Engineer: The target is a DUF1805 domain-containing protein: MIEMKPLMLDGHQVTAISVQLPKTSLLMVTTEKGYIMCGALDVGLLNERLASRGIIAGRALGVRTIDQLLEAPLESVTFAAEEMGIVPGMRGKDAILAML

The starting nanobody, numbered sequentially along its chain: EVQLVESGGGLVQPGGSLRLSCAASGGTLGDKVAGWFRQAPGKEREFVAAINTGNGNAAYADSVKGRFTISADNSKNTAYLQMNSLKPEDTAVYYCAKRSRINVFDWGQGTLVTVSS

The predicted pose of the binder on its target:
């Protein structure tokens, strides 16, 4: 089951995506420039083997809903996200707004 | 390893201003992200603001946008947090932090800010 819906954050529209898989859920909020995701995101891979792609992203651990993803502090972020001032410890919502 | 020393904390009335400083020694702020976190009694440490010292890009927690301004002066190896329009809710120990390596911050010892009438 895949759900995709618009989400309004401070007057800006972003996209919330949730995917129900066997024994897990994938959660993501995305913009045109970058995204945040649940713990399935391999931030280490993005920063090392895929660093040349310049992907702006962060992940939050232990989240089960889109609302939790938006409110949780990010556990790790990509180097490209850090170029925008995005760091671990920011709430997912604040990181999304910094990407716009 | 880099040592971070915060200063500028104190007691201030609501609506007042303070400027926090975070001086780095034993290393440089460089082209890395420096920031401020705060921890109120009984609460978890929360993000306040960060700046990429190489390009000046900054991000803020929603609760401080428009009131706080982060900056850095690489020639003085120092980051600053200008806090205006302070509210009782801003009362906390403010910690300076600098990105060091993968998912690691170097932390200062903290400076107390009390906003009370």
């Amino acid at each position: 089951m895949i759900e995709m819906k618009p989400l309004m954050l401070d007057g800006h529209q972003v996209t919330a995506i949730s995917v129900q898989l066997p024994k897990t859920s994938l959660l993501m909020v995305t913009t045109e420039k970058g995204y945040i995701m649940c713990g399935a995101l391999d931030v280490g891979l993005l920063n090392e083997r895929l660093a040349s792609r310049g992907i702006i992203a962060g992940r939050a651990l232990g989240v089960r809903t889109i609302d939790q993803l938006l409110e949780a502090p990010l556990e790790s972020v990509t180097f490209a996200a850090e170029e925008m001032g995005i760091v671990p410890g920011m709430r997912g919502k604040d990181a999304i707004l910094a990407m716009l | 390893e880099v040592q971070l020393v915060e200063s500028g904390g104190g007691l201030v009335q609501p609506g007042g201003s303070l400027r926090l400083s975070c001086a780095a020694s034993g290393g440089t702020l460089g082209d890395k992200v420096a920031g401020w976190f705060r921890q109120a009694p009984g609460k978890e440490r929360e993000f306040v603001a960060a700046i990429n010292t190489g390009n000046g890009n900054a991000a803020y927690a929603d609760s401080v946008k428009g009131r706080f301004t982060i900056s850095a002066d690489n020639s003085k190896n120092t980051a600053y947090l200008q806090m205006n329009s302070l509210k009782p809710e801003d009362t906390a120990v403010y910690y300076c932090a600098k990105r060091s390596r993968i998912n690691v911050f170097d932390w200062g010892q903290g400076t107390l800010v009390t906003v009370s009438s």

Analyst: Every structure and outcome here is a computed prediction, with no lab measurement behind it.

Engineer: The first variant makes the binder replacements D31R, N57R and I102V. D31 in CDR1 has no steady contact, N57 in CDR2 hydrogen-bonds to the target's E83 backbone and touches M84, and I102 in CDR3 grazes its E48. Good idea or bad?

Analyst: Bad idea; predicted binding drops sharply, with no reliable placement on the target. Losing N57's bond may matter, but the replacements can't be separated here.

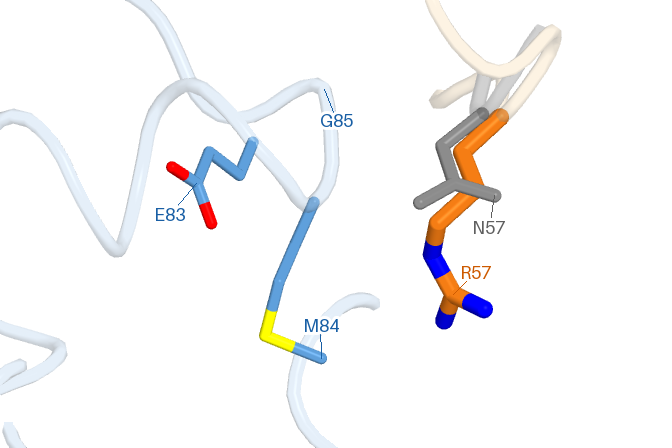
N57R near target E83, M84 and G85, with the old side chain gray, the new one orange and target residues blue. Here and below, any dashes link polar atoms that lie close in one sampled model; the discussion ignores those that don't recur across predictions.

Engineer: What consequence do N52I, N55T and A58P have in CDR2? N52 and N55 bond to the target backbone at E82 and E83 respectively, while A58 brushes M84.

Analyst: Predicted binding becomes much weaker, and the pose is uncertain. Removing the amides could break those bonds, and proline could distort the loop.

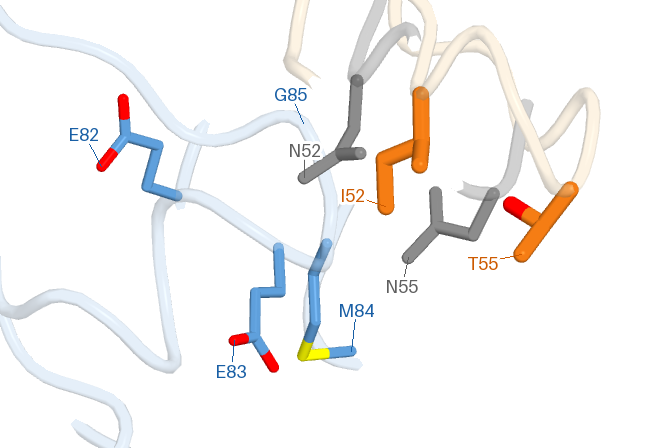
N52I and N55T beside target E82, E83 and M84.

Engineer: Does V33A hurt? This CDR1 valine rests against target E82 and V87.

Analyst: No, predicted binding is essentially unchanged. Alanine hardly reaches either residue, so the valine's contacts seem dispensable. The working design keeps V33.

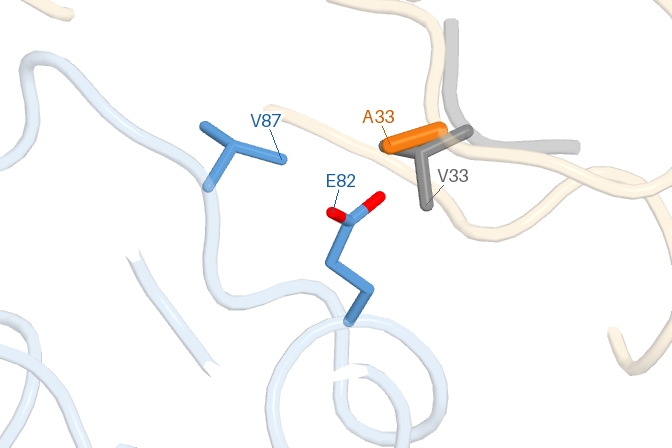
V33A beside target E82 and V87.

Engineer: A50 in CDR2 sits against target V87. Is A50H a good idea?

Analyst: Bad idea; expected binding falls steeply, and no dependable pose emerges. A polar ring probably doesn't fit where a methyl meets valine.

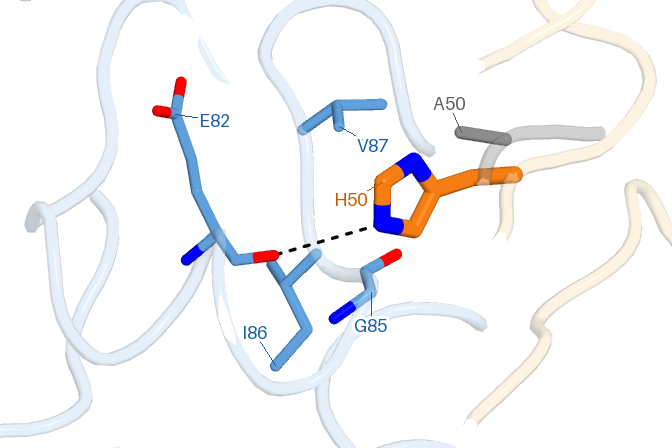
A50H near target G85, I86 and V87.

Engineer: What does A50P do at that same contact with target V87?

Analyst: Modelled binding becomes far weaker, with no trustworthy placement. Proline is compact, but it lacks a backbone NH and may disrupt the binder's strand.

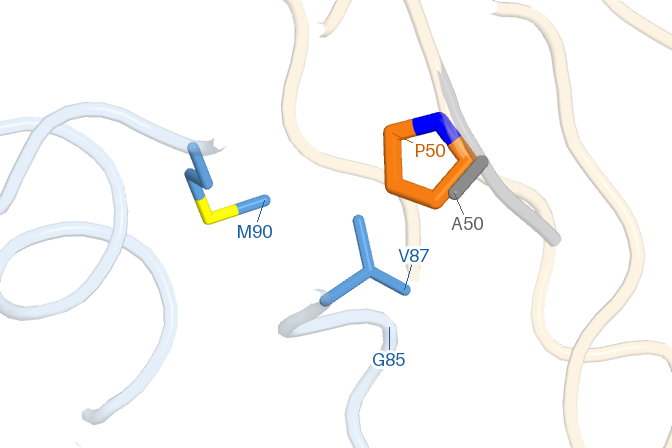
A50P near target G85, V87 and M90.

Engineer: Does N57W hurt, given N57's contacts with the target's E83 backbone and M84?

Analyst: Yes, it hurts predicted binding badly, leaving the pose unresolved. Tryptophan likely can't reproduce the small amide's bonding geometry, which may also apply to the earlier arginine.

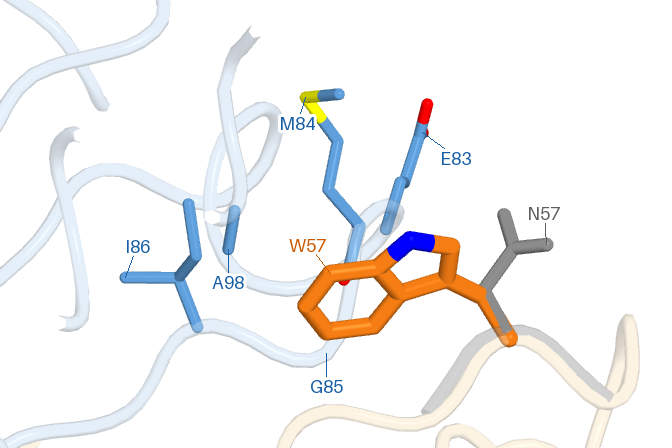
N57W laid onto the earlier design's pose, near target E83 and M84.

Engineer: How about D31R, R99S and I102V? D31 has no steady partner, and I102 grazes target E48. R99 in CDR3 forms a salt bridge with target E82 and touches P88.

Analyst: Good idea; predicted affinity rises, and this becomes the working design. R31 makes no steady contact and S99 only skims target E82, but V102 settles against V77, F79 and E82. The binder's N103 gains a bond to the target's V77 backbone, plus contact with V77 and P88. Removing arginine may let CDR3 sit closer, though no replacement earns the credit alone.

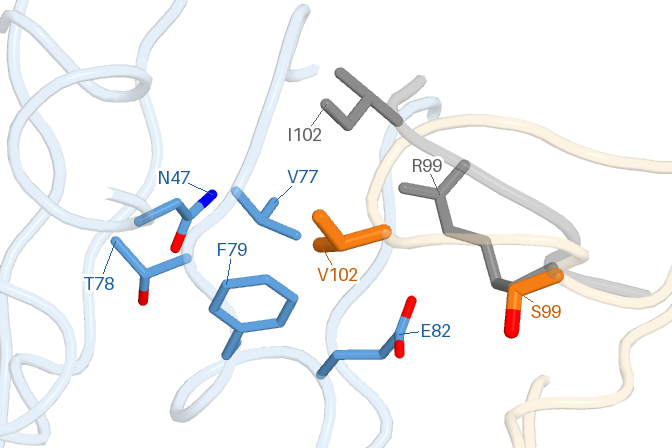
I102V and R99S near target V77, F79 and E82, with the old binder laid onto the new pose.

Engineer: What follows from N52L, S99L and N103T? N52 bonds to the target's E82 backbone and touches E83, and S99 skims E82. N103 has its V77 bond and lies against S76, V77 and P88.

Analyst: Computed binding becomes much weaker, without a credible pose. Losing either asparagine's bond or crowding position 99 could explain it.

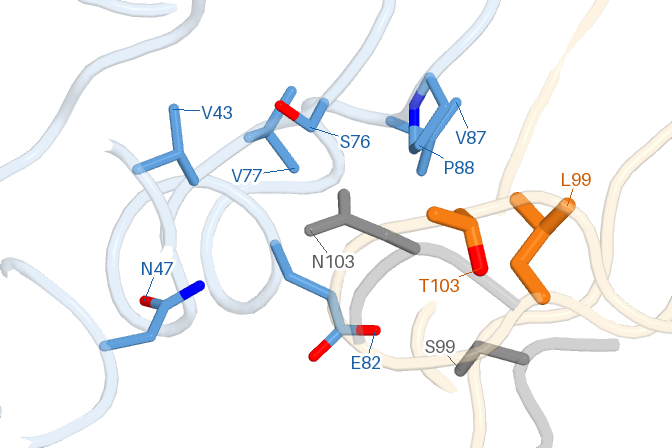
N103T and S99L near target S76, V77, E82 and P88.

Engineer: Does V33Y hurt, where valine meets target E82 and V87?

Analyst: Yes, severely in the prediction, and the binder finds no convincing position. Since alanine is tolerated, tyrosine is probably too large.

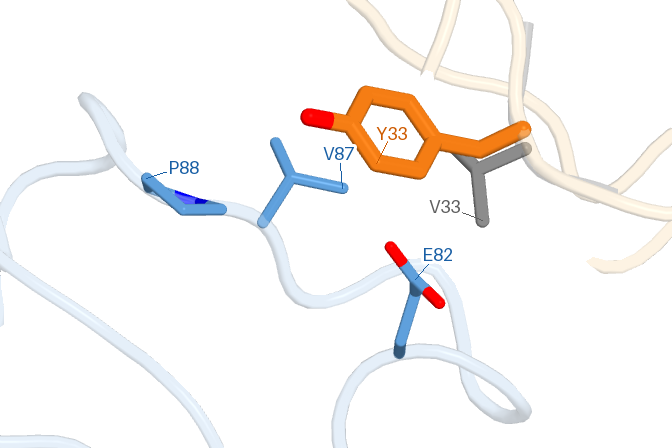
V33Y near target E82, V87 and P88.

Engineer: V102 nestles against target V77, F79 and E82. V102P: good or bad?

Analyst: Bad; predicted binding drops. Proline keeps only target F79, and the binder's N103 no longer lies snugly against V77. The rigid ring may bend CDR3 away.

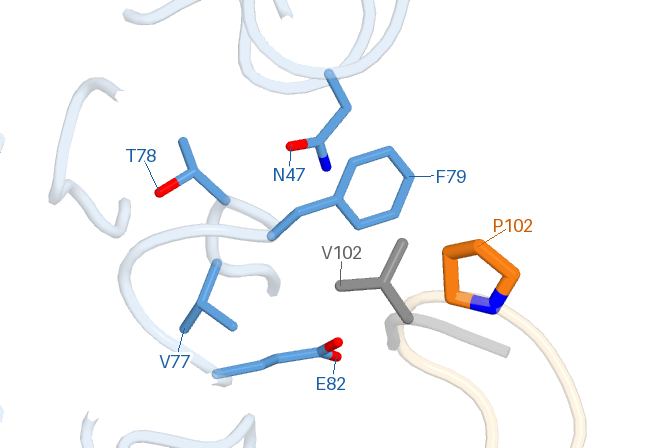
V102P near target V77, F79 and E82.

Engineer: What consequence does S99D have, with serine just skimming target E82?

Analyst: Expected binding becomes far weaker. Aspartate puts a negative charge near that glutamate, so repulsion is the likely cause.

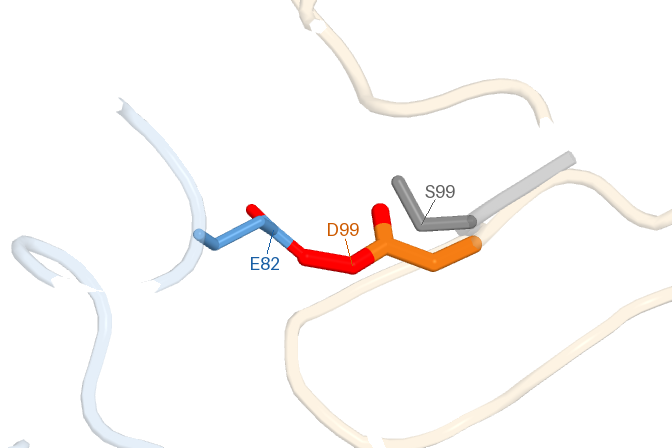
S99D beside target E82.

Engineer: Do N52S, V102F and N103M hurt? The asparagines bond to the target backbone at E82 and V77 respectively, and V102 touches V77, F79 and E82.

Analyst: Yes, predicted binding suffers greatly. Both bonds vanish: S52 merely touches target E83, and M103 lies on E75 and S76. F102 leaves the valine's site and grazes target E48, while the binder's A59 shifts from M90 to G85. Lost bonds and excess bulk could both contribute.

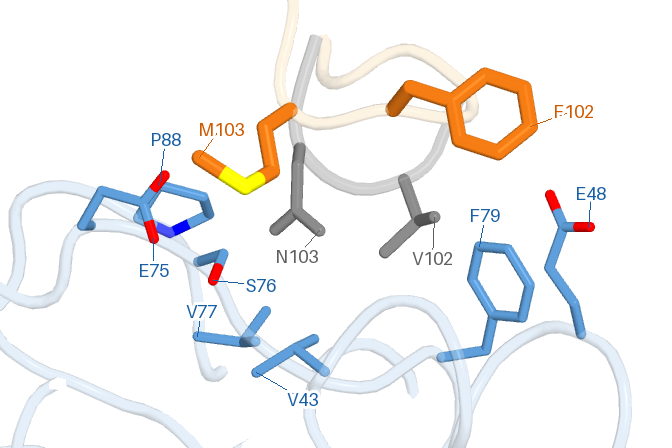
N103M and V102F near target E48, E75, S76 and V77.

Engineer: A59 in CDR2 touches target M90. Is A59N a good idea?

Analyst: Good idea; modelled affinity rises, and N59 joins the working design. It keeps target M90 and adds hydrogen bonds to the backbone of M84 and G85. The amide apparently reaches polar groups that a methyl cannot engage.

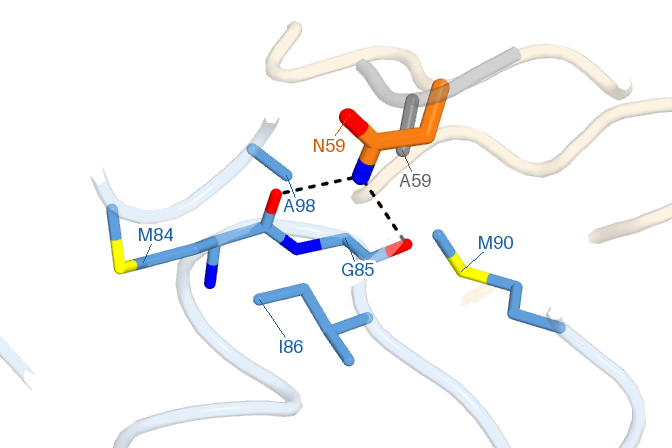
A59N near target M84, G85 and M90.

Engineer: What does N52D do? N52 now bonds to the target backbone at both E82 and E83.

Analyst: Predicted binding becomes much weaker, with no reliable pose. Aspartate has a similar shape but cannot donate a hydrogen bond through its charged side chain, and the nearby glutamates probably repel it.

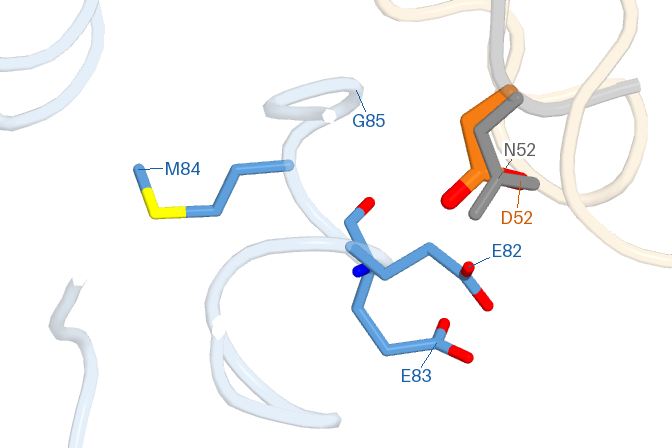
N52D laid onto the earlier design's pose, near target E82 and E83.

Engineer: Do N59A, S99E and V102I hurt? N59 contacts target M84, G85 and M90, S99 skims E82, and V102 touches V77, F79 and E82.

Analyst: Yes, computed binding falls a long way. A59 touches target G85 and M90 without the bonds, E99 brings a like charge near E82, and I102 keeps F79 and E82 but loses V77. Each could contribute. The binder's framework F37 gains contact with target G89, and its D62 no longer sits near the like-charged D94, but evidently neither compensates.

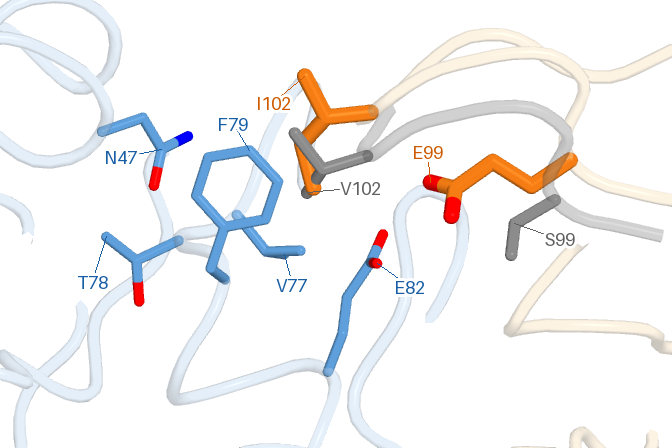
V102I and S99E near target V77, F79 and E82.

Engineer: N59 bonds to the target's M84 and G85 backbone and touches M90. N59S: good or bad?

Analyst: Bad; predicted binding drops. Serine retains the target G85 bond and M90 contact but loses M84, probably because it is too short.

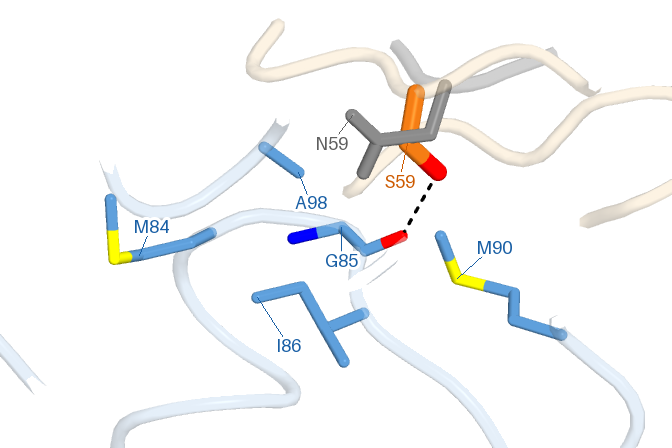
N59S near target M84, G85 and M90.

Engineer: What consequence does V102L have, where valine meets target V77, F79 and E82?

Analyst: Essentially none; expected binding holds steady. Leucine keeps target F79 and E82 and trades V77 for N47 and T78, apparently an even exchange. The working design keeps V102.

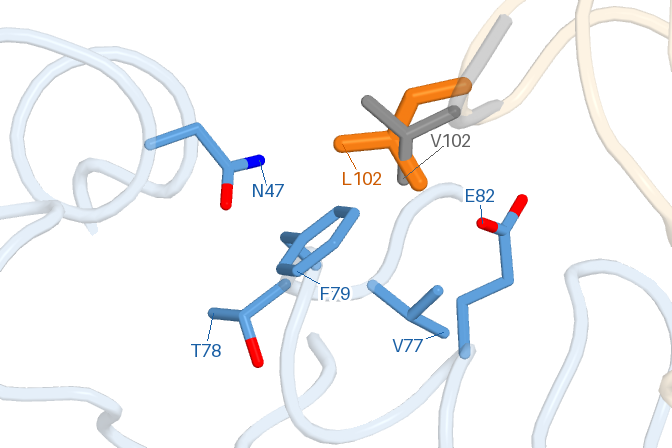
V102L near target N47, T78, F79 and E82.

Engineer: Does A50K hurt, with alanine against target V87?

Analyst: Yes, it hurts predicted binding greatly, and the placement becomes uncertain. A long, charged side chain probably can't be accommodated in this tight, nonpolar spot.

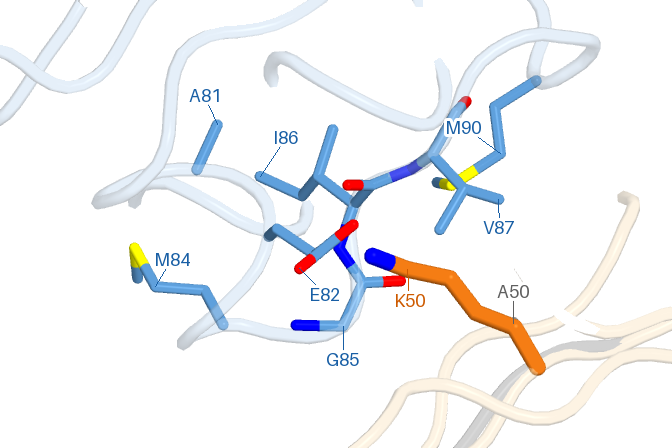
A50K laid onto the earlier design's pose, near target E82, G85 and V87.

Engineer: How about N59A, S99R and V102L? N59 contacts target M84, G85 and M90, S99 skims E82, and V102 touches V77, F79 and E82.

Analyst: Bad idea; predicted binding drops sharply. A59 keeps only target M90. R99 regains the E82 salt bridge and P88 contact, but L102 has no steady partner, and the binder's N103 loses target S76. The binder's N55 gains a bond to target E83, and F37 replaces F47 against G89. Leucine alone is tolerated, so arginine may displace it, though losing N59's bonds probably costs something too.

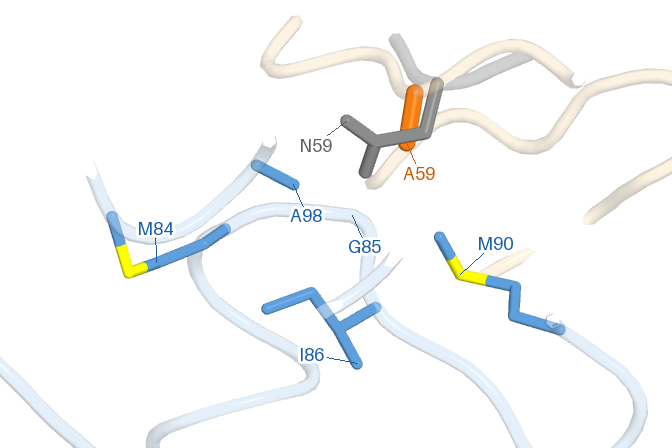
N59A near target M84, G85 and M90.

Engineer: Which design comes out best?

Analyst: The one carrying D31R, A59N, R99S and I102V, with a confidently modelled interface and far stronger predicted binding than the start: EVQLVESGGGLVQPGGSLRLSCAASGGTLGRKVAGWFRQAPGKEREFVAAINTGNGNANYADSVKGRFTISADNSKNTAYLQMNSLKPEDTAVYYCAKSSRVNVFDWGQGTLVTVSS

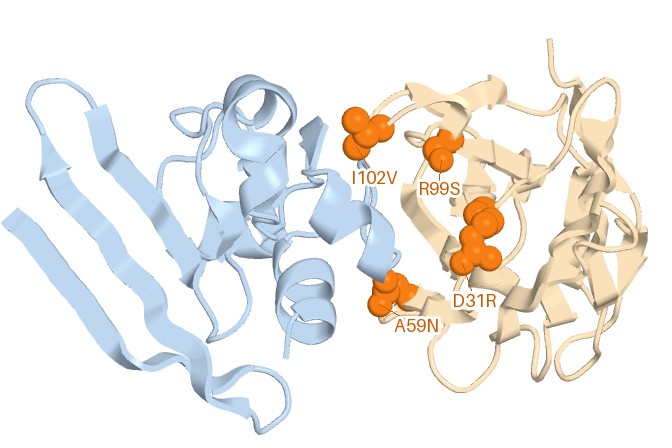
The final complex, with the target pale blue, the binder pale orange and the side chains that differ from the start as orange spheres.

Engineer: So what does this target want from a binder?

Analyst: The predictions favor hydrogen bonds to its backbone from E82 through G85, supplied by the binder's asparagines at 52, 55, 57 and 59. The evidence is clearest at 52, 57 and 59, since N55 changes only alongside other residues. The binder's N103 similarly bonds to target V77, though it too is never replaced alone.

Around target V87, they favor small binder residues: alanine at 50, and valine or alanine at 33. The binder's F47 and F105, both untested, cover that region from target V87 to M90. In CDR3, valine or leucine at 102 suits the surface around target F79, alongside a small, neutral serine at 99.

The predictions disfavor acidic binder residues at 52 or 99, bulk at 33, 50 or 57, and proline at 50 or 102. Even a salt bridge to target E82 may not be worthwhile if it keeps CDR3 from settling against the surface.